# Designing a minibinder against an Oxalobacteraceae DUF2190 family protein

The target, a DUF2190 family protein from Oxalobacteraceae: MNNKPGLIANYTAVGVIAAHTFASLVTVGEDDTQVATANGTGLVLGVTADVGAADGGRVDVVLTQITPVIYGGNLTRGEPVKSDANGHAVLAEDGDAVCGQALQTGLAGELGSVLLR

The starting minibinder: SNEEYKKAIIKQAIETLRLFVNNLKRLIEEVKNGKPPKRLERQIRFTKEYVAFIKEAMEEEGIEMSEELEELLEEAEDVIEEAEEVLEEAEKNQ

Structure prediction before any mutation:
């Protein structure tokens, strides 16, 4: 996959955060660098890059453009996606918090490219 | 709470590994049936990386693995080994 680079910024993991998962800001507390695995109920900041982190570790988050995300369900190229509770990309339906568009057809458990919204 | 946090991490690992193991099993069968092996190769690599990551992360967090997670990790290692054998055979038969 030849992806053009988007904006990537470095954050502090709250909890264990796997590579290639949706992440959201942690807004409670004083540390404005904190992120956690997205749970599908709010805004998504972006997708973690190719290295995960344990609690308190550093994690790079891709904020814009195209990046691989773990598919939490089967997706078809062109479909809108949201985060599930594990930060995986799943099909978004009406009323969901859409966080991107699948650029690759793929099966649950695979990495697939997602254009971030 | 600390116990709720540890349970959440274990649950995430189990759910993620189940996705990867199920996908590996599917891709094994596809390659045995003549499909190109590239997706299987990629899934093997990514699954191995995740297994290494989650073991290390749980050790760093001081989280004792549940029996279910330990059994699933053993299954993942076995399925990875089978997947590697299938990949090797497919590459010889180019």
């Amino acid at each position: 996959m030849n992806n053009k680079p988007g904006l990537i910024a470095n954050y502090t993991a709250v909890g264990v955060i796997a590579a290639h998962t949706f992440a959201s800001l942690v807004t409670v507390g004083e540390d404005d660098t904190q992120v956690a695995t997205a749970n599908g109920t709010g805004l998504v900041l972006g997708v973690t890059a190719d290295v995960g982190a344990a609690d308190g570790g550093r994690v790079d988050v891709v904020l814009t453009q195209i990046t691989p995300v773990i598919y939490g369900g089967n997706l078809t190229r062109g479909e809108p996606v949201k985060s599930d509770a594990n930060g995986h990309a799943v099909l978004a339906e009406d009323g969901d918090a859409v966080c991107g568009q699948a650029l690759q057809t793929g099966l649950a458990g695979e990495l697939g490219s997602v254009l971030l919204r | 709470s600390n116990e709720e946090y540890k349970k959440a991490i274990i649950k995430q690992a189990i759910e993620t590994l189940r996705l990867f193991v199920n996908n590996l099993k599917r891709l094994i069968e596809e390659v045995k049936n003549g499909k190109p092996p590239k997706r299987l190769e990629r899934q093997i690599r990514f699954t191995k990386e995740y297994v290494a990551f989650i073991k290390e992360a749980m050790e760093e967090e001081g989280i004792e693995m549940s029996e279910e997670l330990e059994e699933l990790l053993e299954e993942a290692e076995d399925v990875i080994e089978e997947a590697e054998e299938v990949l090797e055979e497919a590459e010889k038969n180019q």

All structures and binding outcomes described here were predicted by a model, and none was measured in an experiment.

## Contacts around the target's Ile70 and Leu107

The first variant paired the binder edits Phe20Arg and Arg42Ile and ranked far lower than the parent sequence, meaning the best design so far. In helix 1, Phe20 had rested against the target's Ile70 and Gly109, while Arg42 in helix 2 had no consistent partner. A charge may have been costly on that nonpolar patch, but the variant could not be placed reliably on the target, leaving the cause uncertain.

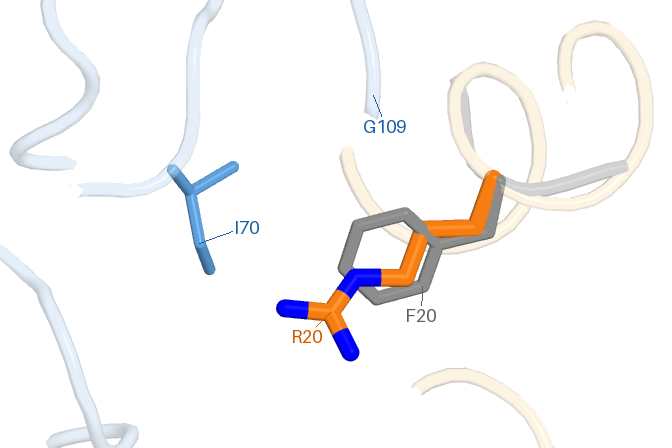
Phe20Arg overlaid on the parent's pose near target Ile70 and Gly109, with the old side chain gray, the new one orange and target residues blue. Here and below, any dashes link polar atoms that lie close in one sampled model; a bond that most other predictions lack is treated as absent in the text.

With Tyr5Asn and Phe46Trp, predicted binding was sharply reduced. The shorter Asn5 lost the tyrosine's contact with target Gly15. Trp46 kept the phenylalanine's target partners, His20, Ile70 and Leu111, and also reached Ala19. Either the lost tyrosine or the bulk of the indole could have been responsible.

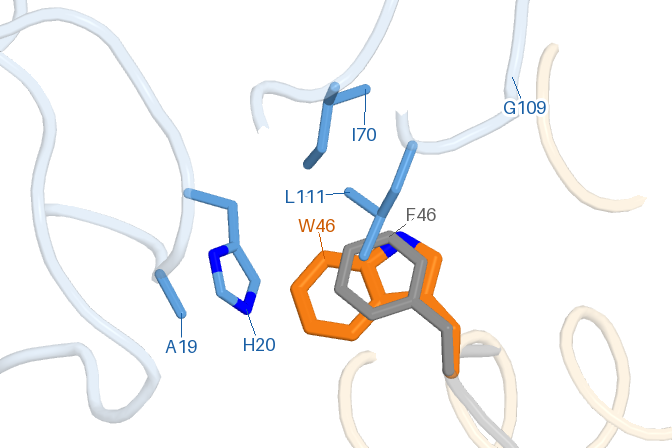
Phe46Trp among target Ala19, His20, Ile70 and Leu111.

Ile9Val with Arg26Gln was favored by the calculation, and both edits were carried forward. Val9 still lay against target Val16, and Gln26 against target Leu107. Elsewhere, the binder's Tyr5 and Asn23 gained hydrogen bonds to the target backbone at Val16 and Ala108, respectively, and Leu19 met target Gly72, although Glu60 and Glu61 lost some packing. The shorter side chains may have let helix 1 settle more snugly.

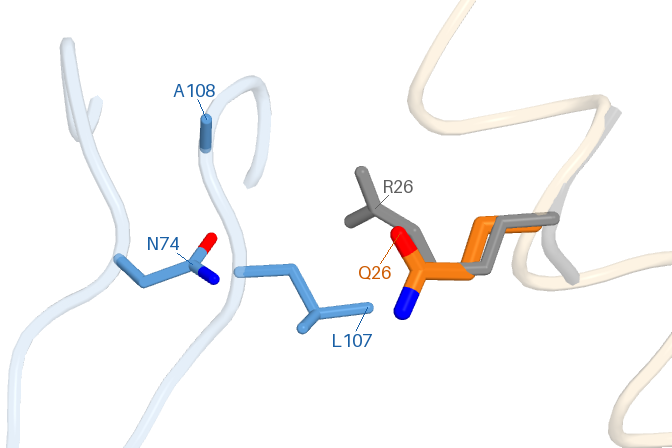
Arg26Gln near target Asn74, Leu107 and Ala108.

## The polar edges of the interface

Glu60Asp and Glu61Lys together had a negative predicted effect. Glu60 had only grazed target Ala54, and the shorter aspartate found no lasting partner. Lys61 kept the hydrogen bond to the backbone of target Asp55 but left Ala54, and the binder's Tyr5 lost its hydrogen bond. Placing a positive charge beside Asp55 apparently did not make up for these losses.

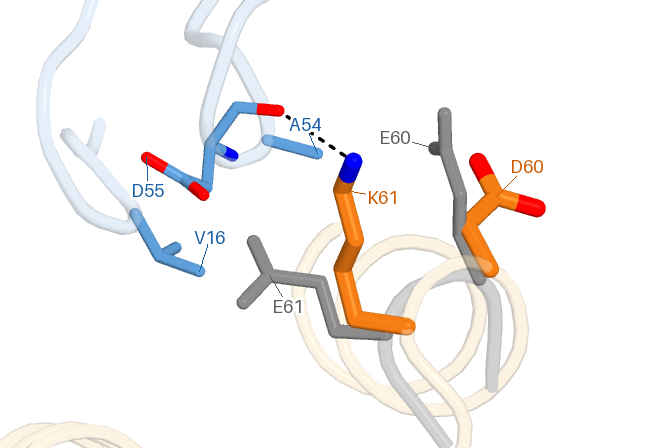
Glu61Lys and Glu60Asp near target Val16, Ala54 and Asp55.

Gln12Met with Arg39Lys left predicted binding essentially unchanged, and as with every tie, the parent sequence was kept. Gln12 had brushed the target's Val16, Thr37 and Asn86, whereas the nonpolar methionine settled on Val16. Lys39 preserved the salt bridge to target Glu110, suggesting that either positive side chain could serve.

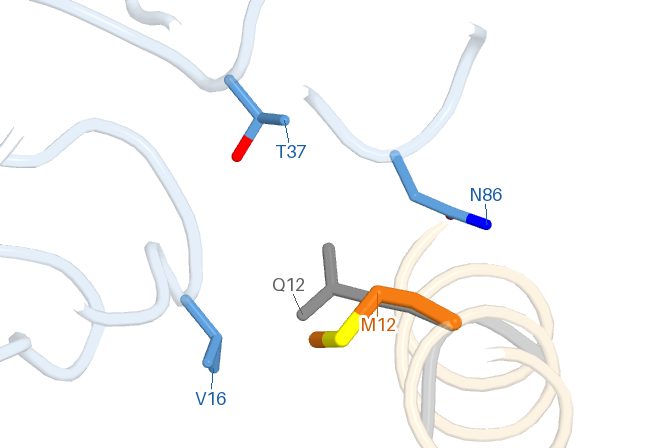
Gln12Met beside target Val16, Thr37 and Asn86.

The variant carrying Tyr50Leu and Glu61Ala was strongly disfavored. Tyr50 had made only glancing contact with target Ala18, while Glu61 had leaned on target Ala54 and Asp55 and hydrogen-bonded to the latter's backbone. Alanine lacks that reach and polarity, but the model gave no trustworthy arrangement of the complex, and neither edit could be singled out.

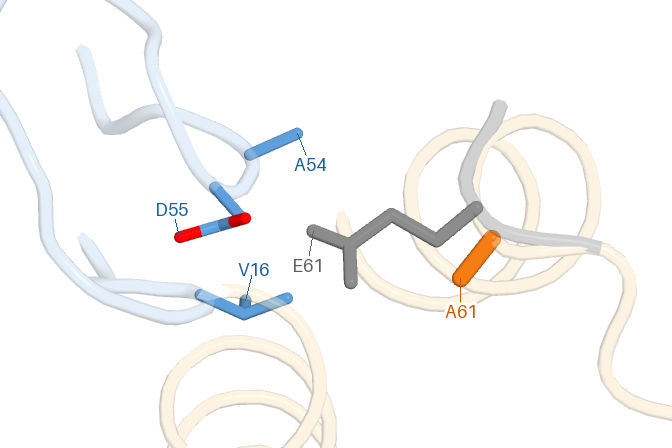
Glu61Ala overlaid on the parent's pose near target Val16, Ala54 and Asp55.

## The middle of the helices

Glu15Thr and Leu19Thr were expected to hurt binding. Glu15 had hydrogen-bonded to target Asn86, which the shorter threonine scarcely reached. Leu19 had covered target Gly72 and His88, whereas Thr19 sat against target Ala108. The missing hydrogen bond was a plausible cost, as was adding β-branched residues to a helix.

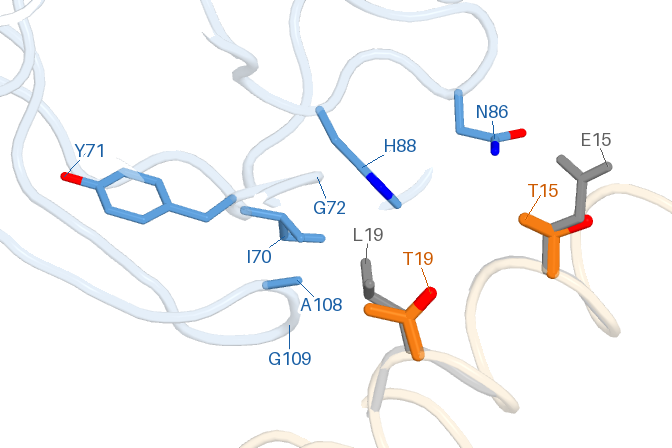
Leu19Thr and Glu15Thr with target Gly72, Asn86, His88 and Ala108.

Combining Phe46Ser with Phe53Leu greatly reduced predicted binding. Ser46 gave up the ring's packing against target His20 and Ile70 and only skimmed Leu111. Leu53 retained the target's Val16, Ala18, Gly52 and Ala53 but lost Ile17, and the binder's Tyr5, Val9 and Glu61 also shed contacts. Shrinking both rings probably removed too much nonpolar surface from helix 2.

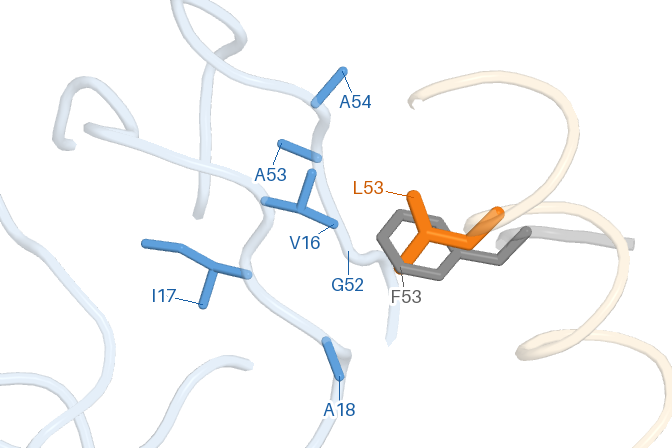
Phe53Leu against target Val16, Ile17, Ala18, Gly52 and Ala53.

Phe20Leu with Lys55Arg ranked about level with the parent sequence. Leu20 kept contact with target Gly109 but not Ile70, so the ring seemed dispensable. Binder position 55 had no stable contact with the target as either lysine or arginine.

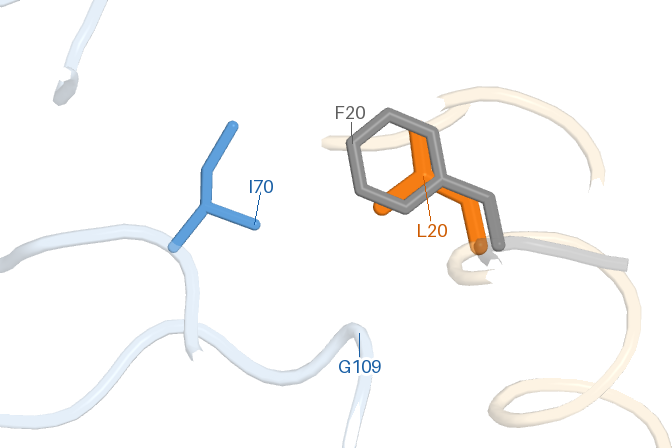
Phe20Leu beside target Ile70 and Gly109.

With Phe20Ile and Asn23Ala, predicted binding improved, and this variant became the parent sequence. Ile20 left target Ile70 and only grazed Gly109. Ala23 gave up the asparagine's hydrogen bond to the backbone of target Ala108, but nestled against Leu107 and Glu110 as well as Gly109. The binder's Leu27 now reached target Leu107 and Glu110, and its Arg42 formed a salt bridge with Glu110. Glycine leaves the backbone exposed, and less bulk opposite Gly109 may have allowed a closer approach, although the two edits' shares could not be separated.

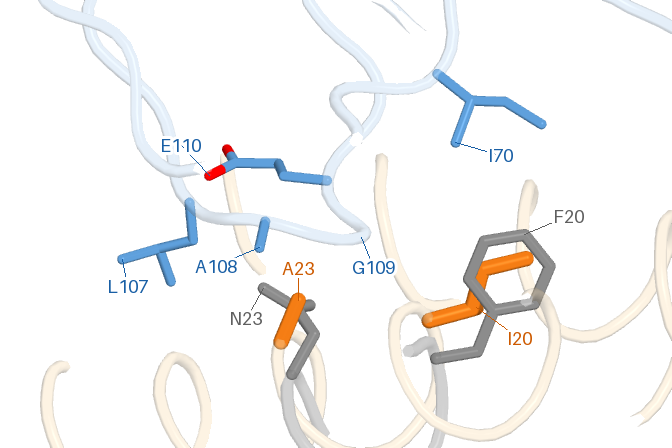
Asn23Ala and Phe20Ile facing target Ile70 and Leu107 through Glu110.

## The aromatic and basic side chains of helix 2

The next variant, Arg39Tyr with Phe53Trp, ranked lower. Tyr39 traded the salt bridge to target Glu110 for packing against Gln104, and the binder's Leu27 also lost Glu110. Trp53 covered much the same patch as phenylalanine, apart from target Ala53. Removing a charged partner for Glu110 was one plausible cause.

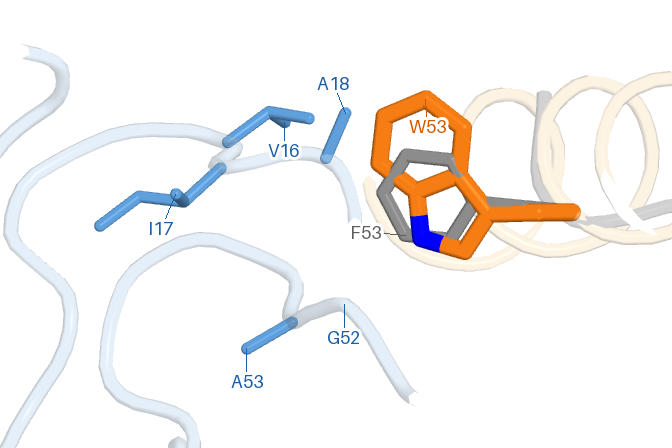
Phe53Trp over target Val16, Ile17, Ala18, Gly52 and Ala53.

Ala13Phe and Phe46Leu made little difference to predicted binding. Phe13 reached target Val16, which alanine had not, while Leu46 held target Leu111 but lost His20 and Ile70. Either the gain offset the loss, or leucine was sufficient at position 46.

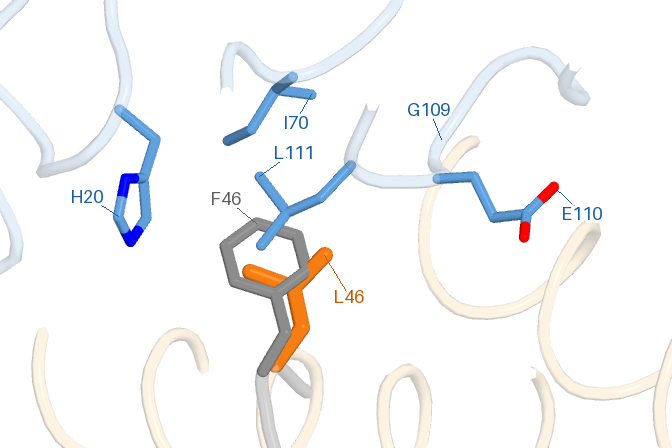
Phe46Leu near target His20, Ile70 and Leu111.

For Arg42Val with Phe53Trp, the predicted effect was neutral. Valine lost the arginine's salt bridge to target Glu110 and its hydrogen bonds to Gln104 and the Leu111 backbone. Trp53 stayed on target Val16, Ile17 and Ala18 but left Gly52 and Ala53. Tolerance of tryptophan here pointed to Arg39Tyr as the likelier liability earlier, and suggested that Arg42 mattered less than its contacts implied.

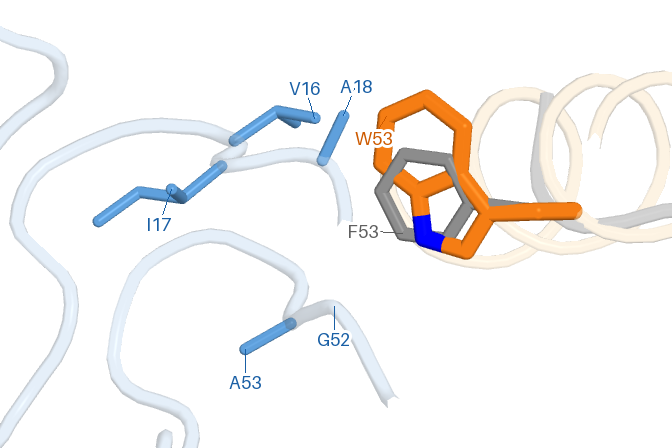
Phe53Trp beside target Val16 through Ala18, Gly52 and Ala53.

## Around the target's Asn86 and Leu107 to Leu111

Leu19Val with Gln26Glu was neither favored nor disfavored. Leu19 had by now only brushed the target's Gly72, His88, Ala108 and Gly109, and valine rested on Gly109. Glu26 lay against target Leu107 as arginine and glutamine had, suggesting that this contact relied on the methylene groups all three share.

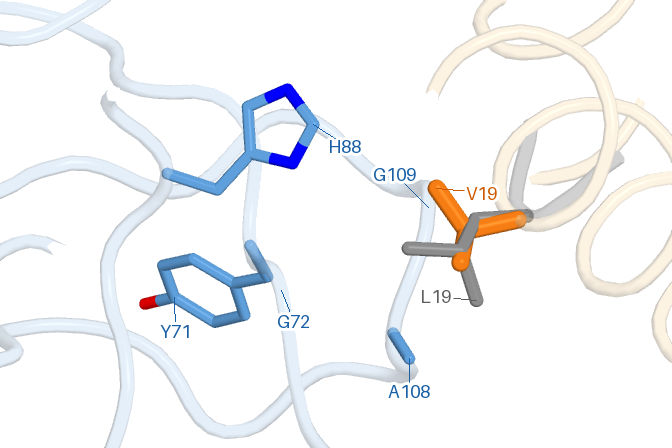
Leu19Val near target Gly72, His88, Ala108 and Gly109.

Predicted binding held steady with Gln12Asn and Phe46Leu. Gln12 had hydrogen-bonded to the backbone of target Asn86, and the shorter amide still bonded to that residue. Leu46 again kept only target Leu111, which the binder's Arg42 now also leaned against. Leucine thus appeared adequate without help from Phe13.

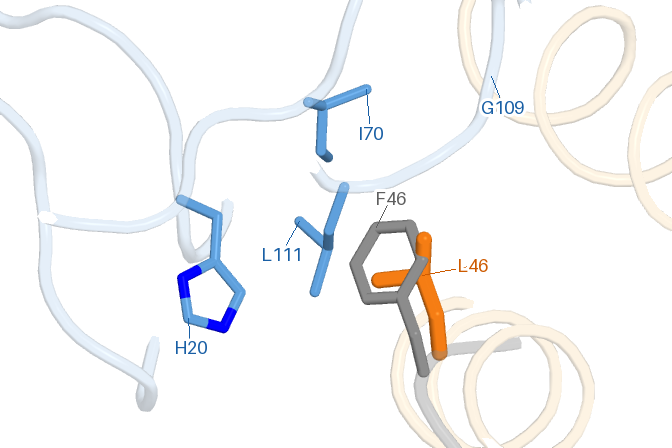
Phe46Leu with target His20, Ile70, Gly109 and Leu111.

Gln43Ser and Glu60Lys ranked about the same as the parent sequence. Gln43 had hydrogen-bonded to the target backbone at Gly109 and Leu111 and lain against Glu110, whereas serine merely skimmed Glu110. Lys60 touched target Ala54 as glutamate had. The binder's Thr16 gained a hydrogen bond to target His88, but its Ala23, Arg42 and Phe46 lost interactions, so the contacts did not readily explain the tie.

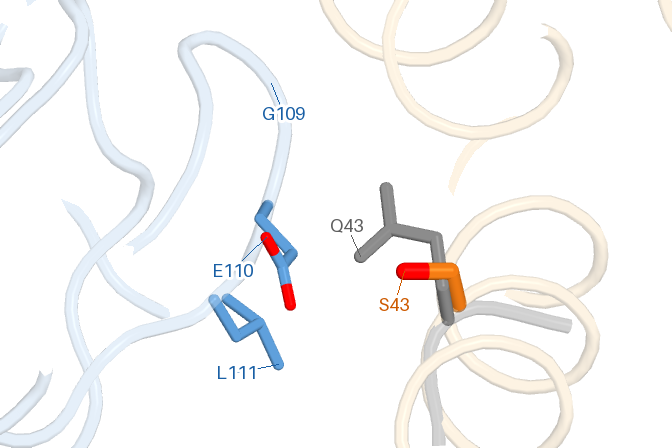
Gln43Ser beside target Gly109, Glu110 and Leu111.

Pairing Phe46Leu with Glu60Lys had no appreciable predicted effect. This time leucine reached both Ile70 and Leu111 on the target, losing only His20. Lys60 kept target Ala54, and the binder's Tyr50 settled onto target Ala18. Position 46 again seemed to need nonpolar bulk more than an aromatic ring.

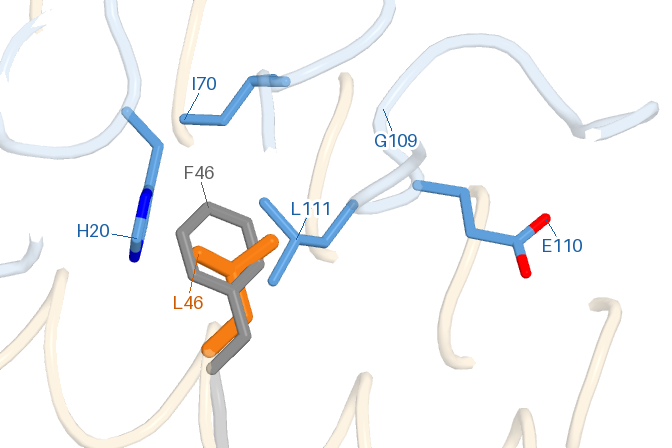
Phe46Leu opposite target His20, Ile70 and Gly109 through Leu111.

Ile20Gln with Leu27Ile was expected neither to help nor to hurt. Gln20 spanned target Ile70 and Gly109, as the original phenylalanine had, and Ile27 preserved the leucine's contacts with target Leu107 and Glu110. Meanwhile the binder's Ala23 and Arg42 lost interactions with Glu110, perhaps offsetting the new packing. A neutral polar side chain was evidently tolerable at position 20.

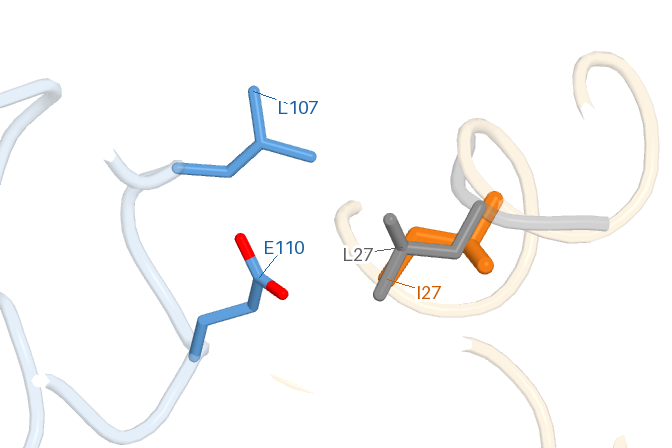
Leu27Ile against target Leu107 and Glu110.

Leu19Ser and Arg42Gln left predicted binding about where it was. Serine replaced the leucine's light contacts with a hydrogen bond to the backbone of target Gly109. Gln42 kept the bond to the backbone of target Leu111, but lost Gln104 and the Glu110 salt bridge. With both serine and valine tolerated at position 19, Glu15Thr looked the likelier cost in the double threonine variant, though that had a different parent.

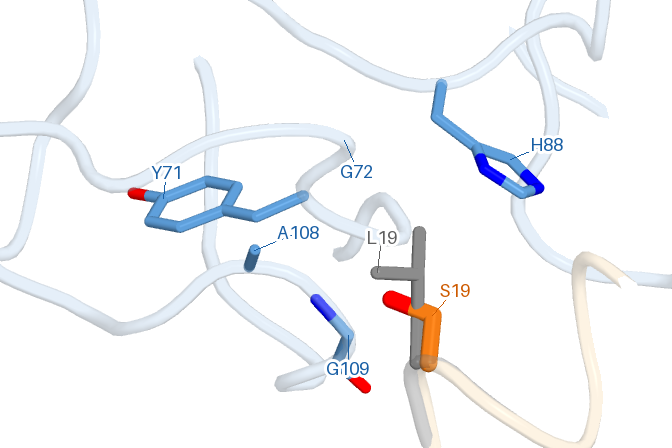
Leu19Ser near target Gly72, His88, Ala108 and Gly109.

## The whole interface

The best design carried Ile9Val, Phe20Ile, Asn23Ala and Arg26Gln. It ranked far higher than the start, with a confidently predicted interface.

Its sequence: SNEEYKKAVIKQAIETLRLIVNALKQLIEEVKNGKPPKRLERQIRFTKEYVAFIKEAMEEEGIEMSEELEELLEEAEDVIEEAEEVLEEAEKNQ

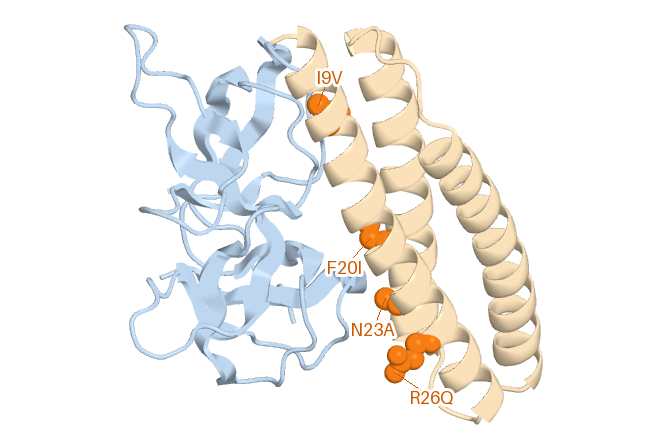
The final complex, with the target pale blue, the binder pale orange and side chains that differ from the start as orange spheres.

On helix 2, the predictions favored substantial nonpolar side chains: phenylalanine or leucine at position 46, by target Ile70 and Leu111, and an aromatic ring at 53, over target Val16 to Ala18. They also appeared to favor arginine or lysine at 39, opposite target Glu110. On helix 1, they preferred the compact pair Ile20 and Ala23 near target Gly109, along with Val9 and Gln26, and accepted leucine or isoleucine at 27. At the edges, the best design kept the hydrogen bonds from binder Tyr5, Glu15 and Glu61 to target Val16, Asn86 and Asp55, respectively. Binder positions 12, 19, 42, 43 and 60 each accepted some substitutions.

The calculation disfavored variants that put arginine at 20 or serine or tryptophan at 46, removed the charge at 39, or replaced Tyr5, Glu15 or Glu61. Each of those edits came with a second one, so they are inferred risks, best avoided while preserving the nonpolar face of helix 2 and the compact face of helix 1.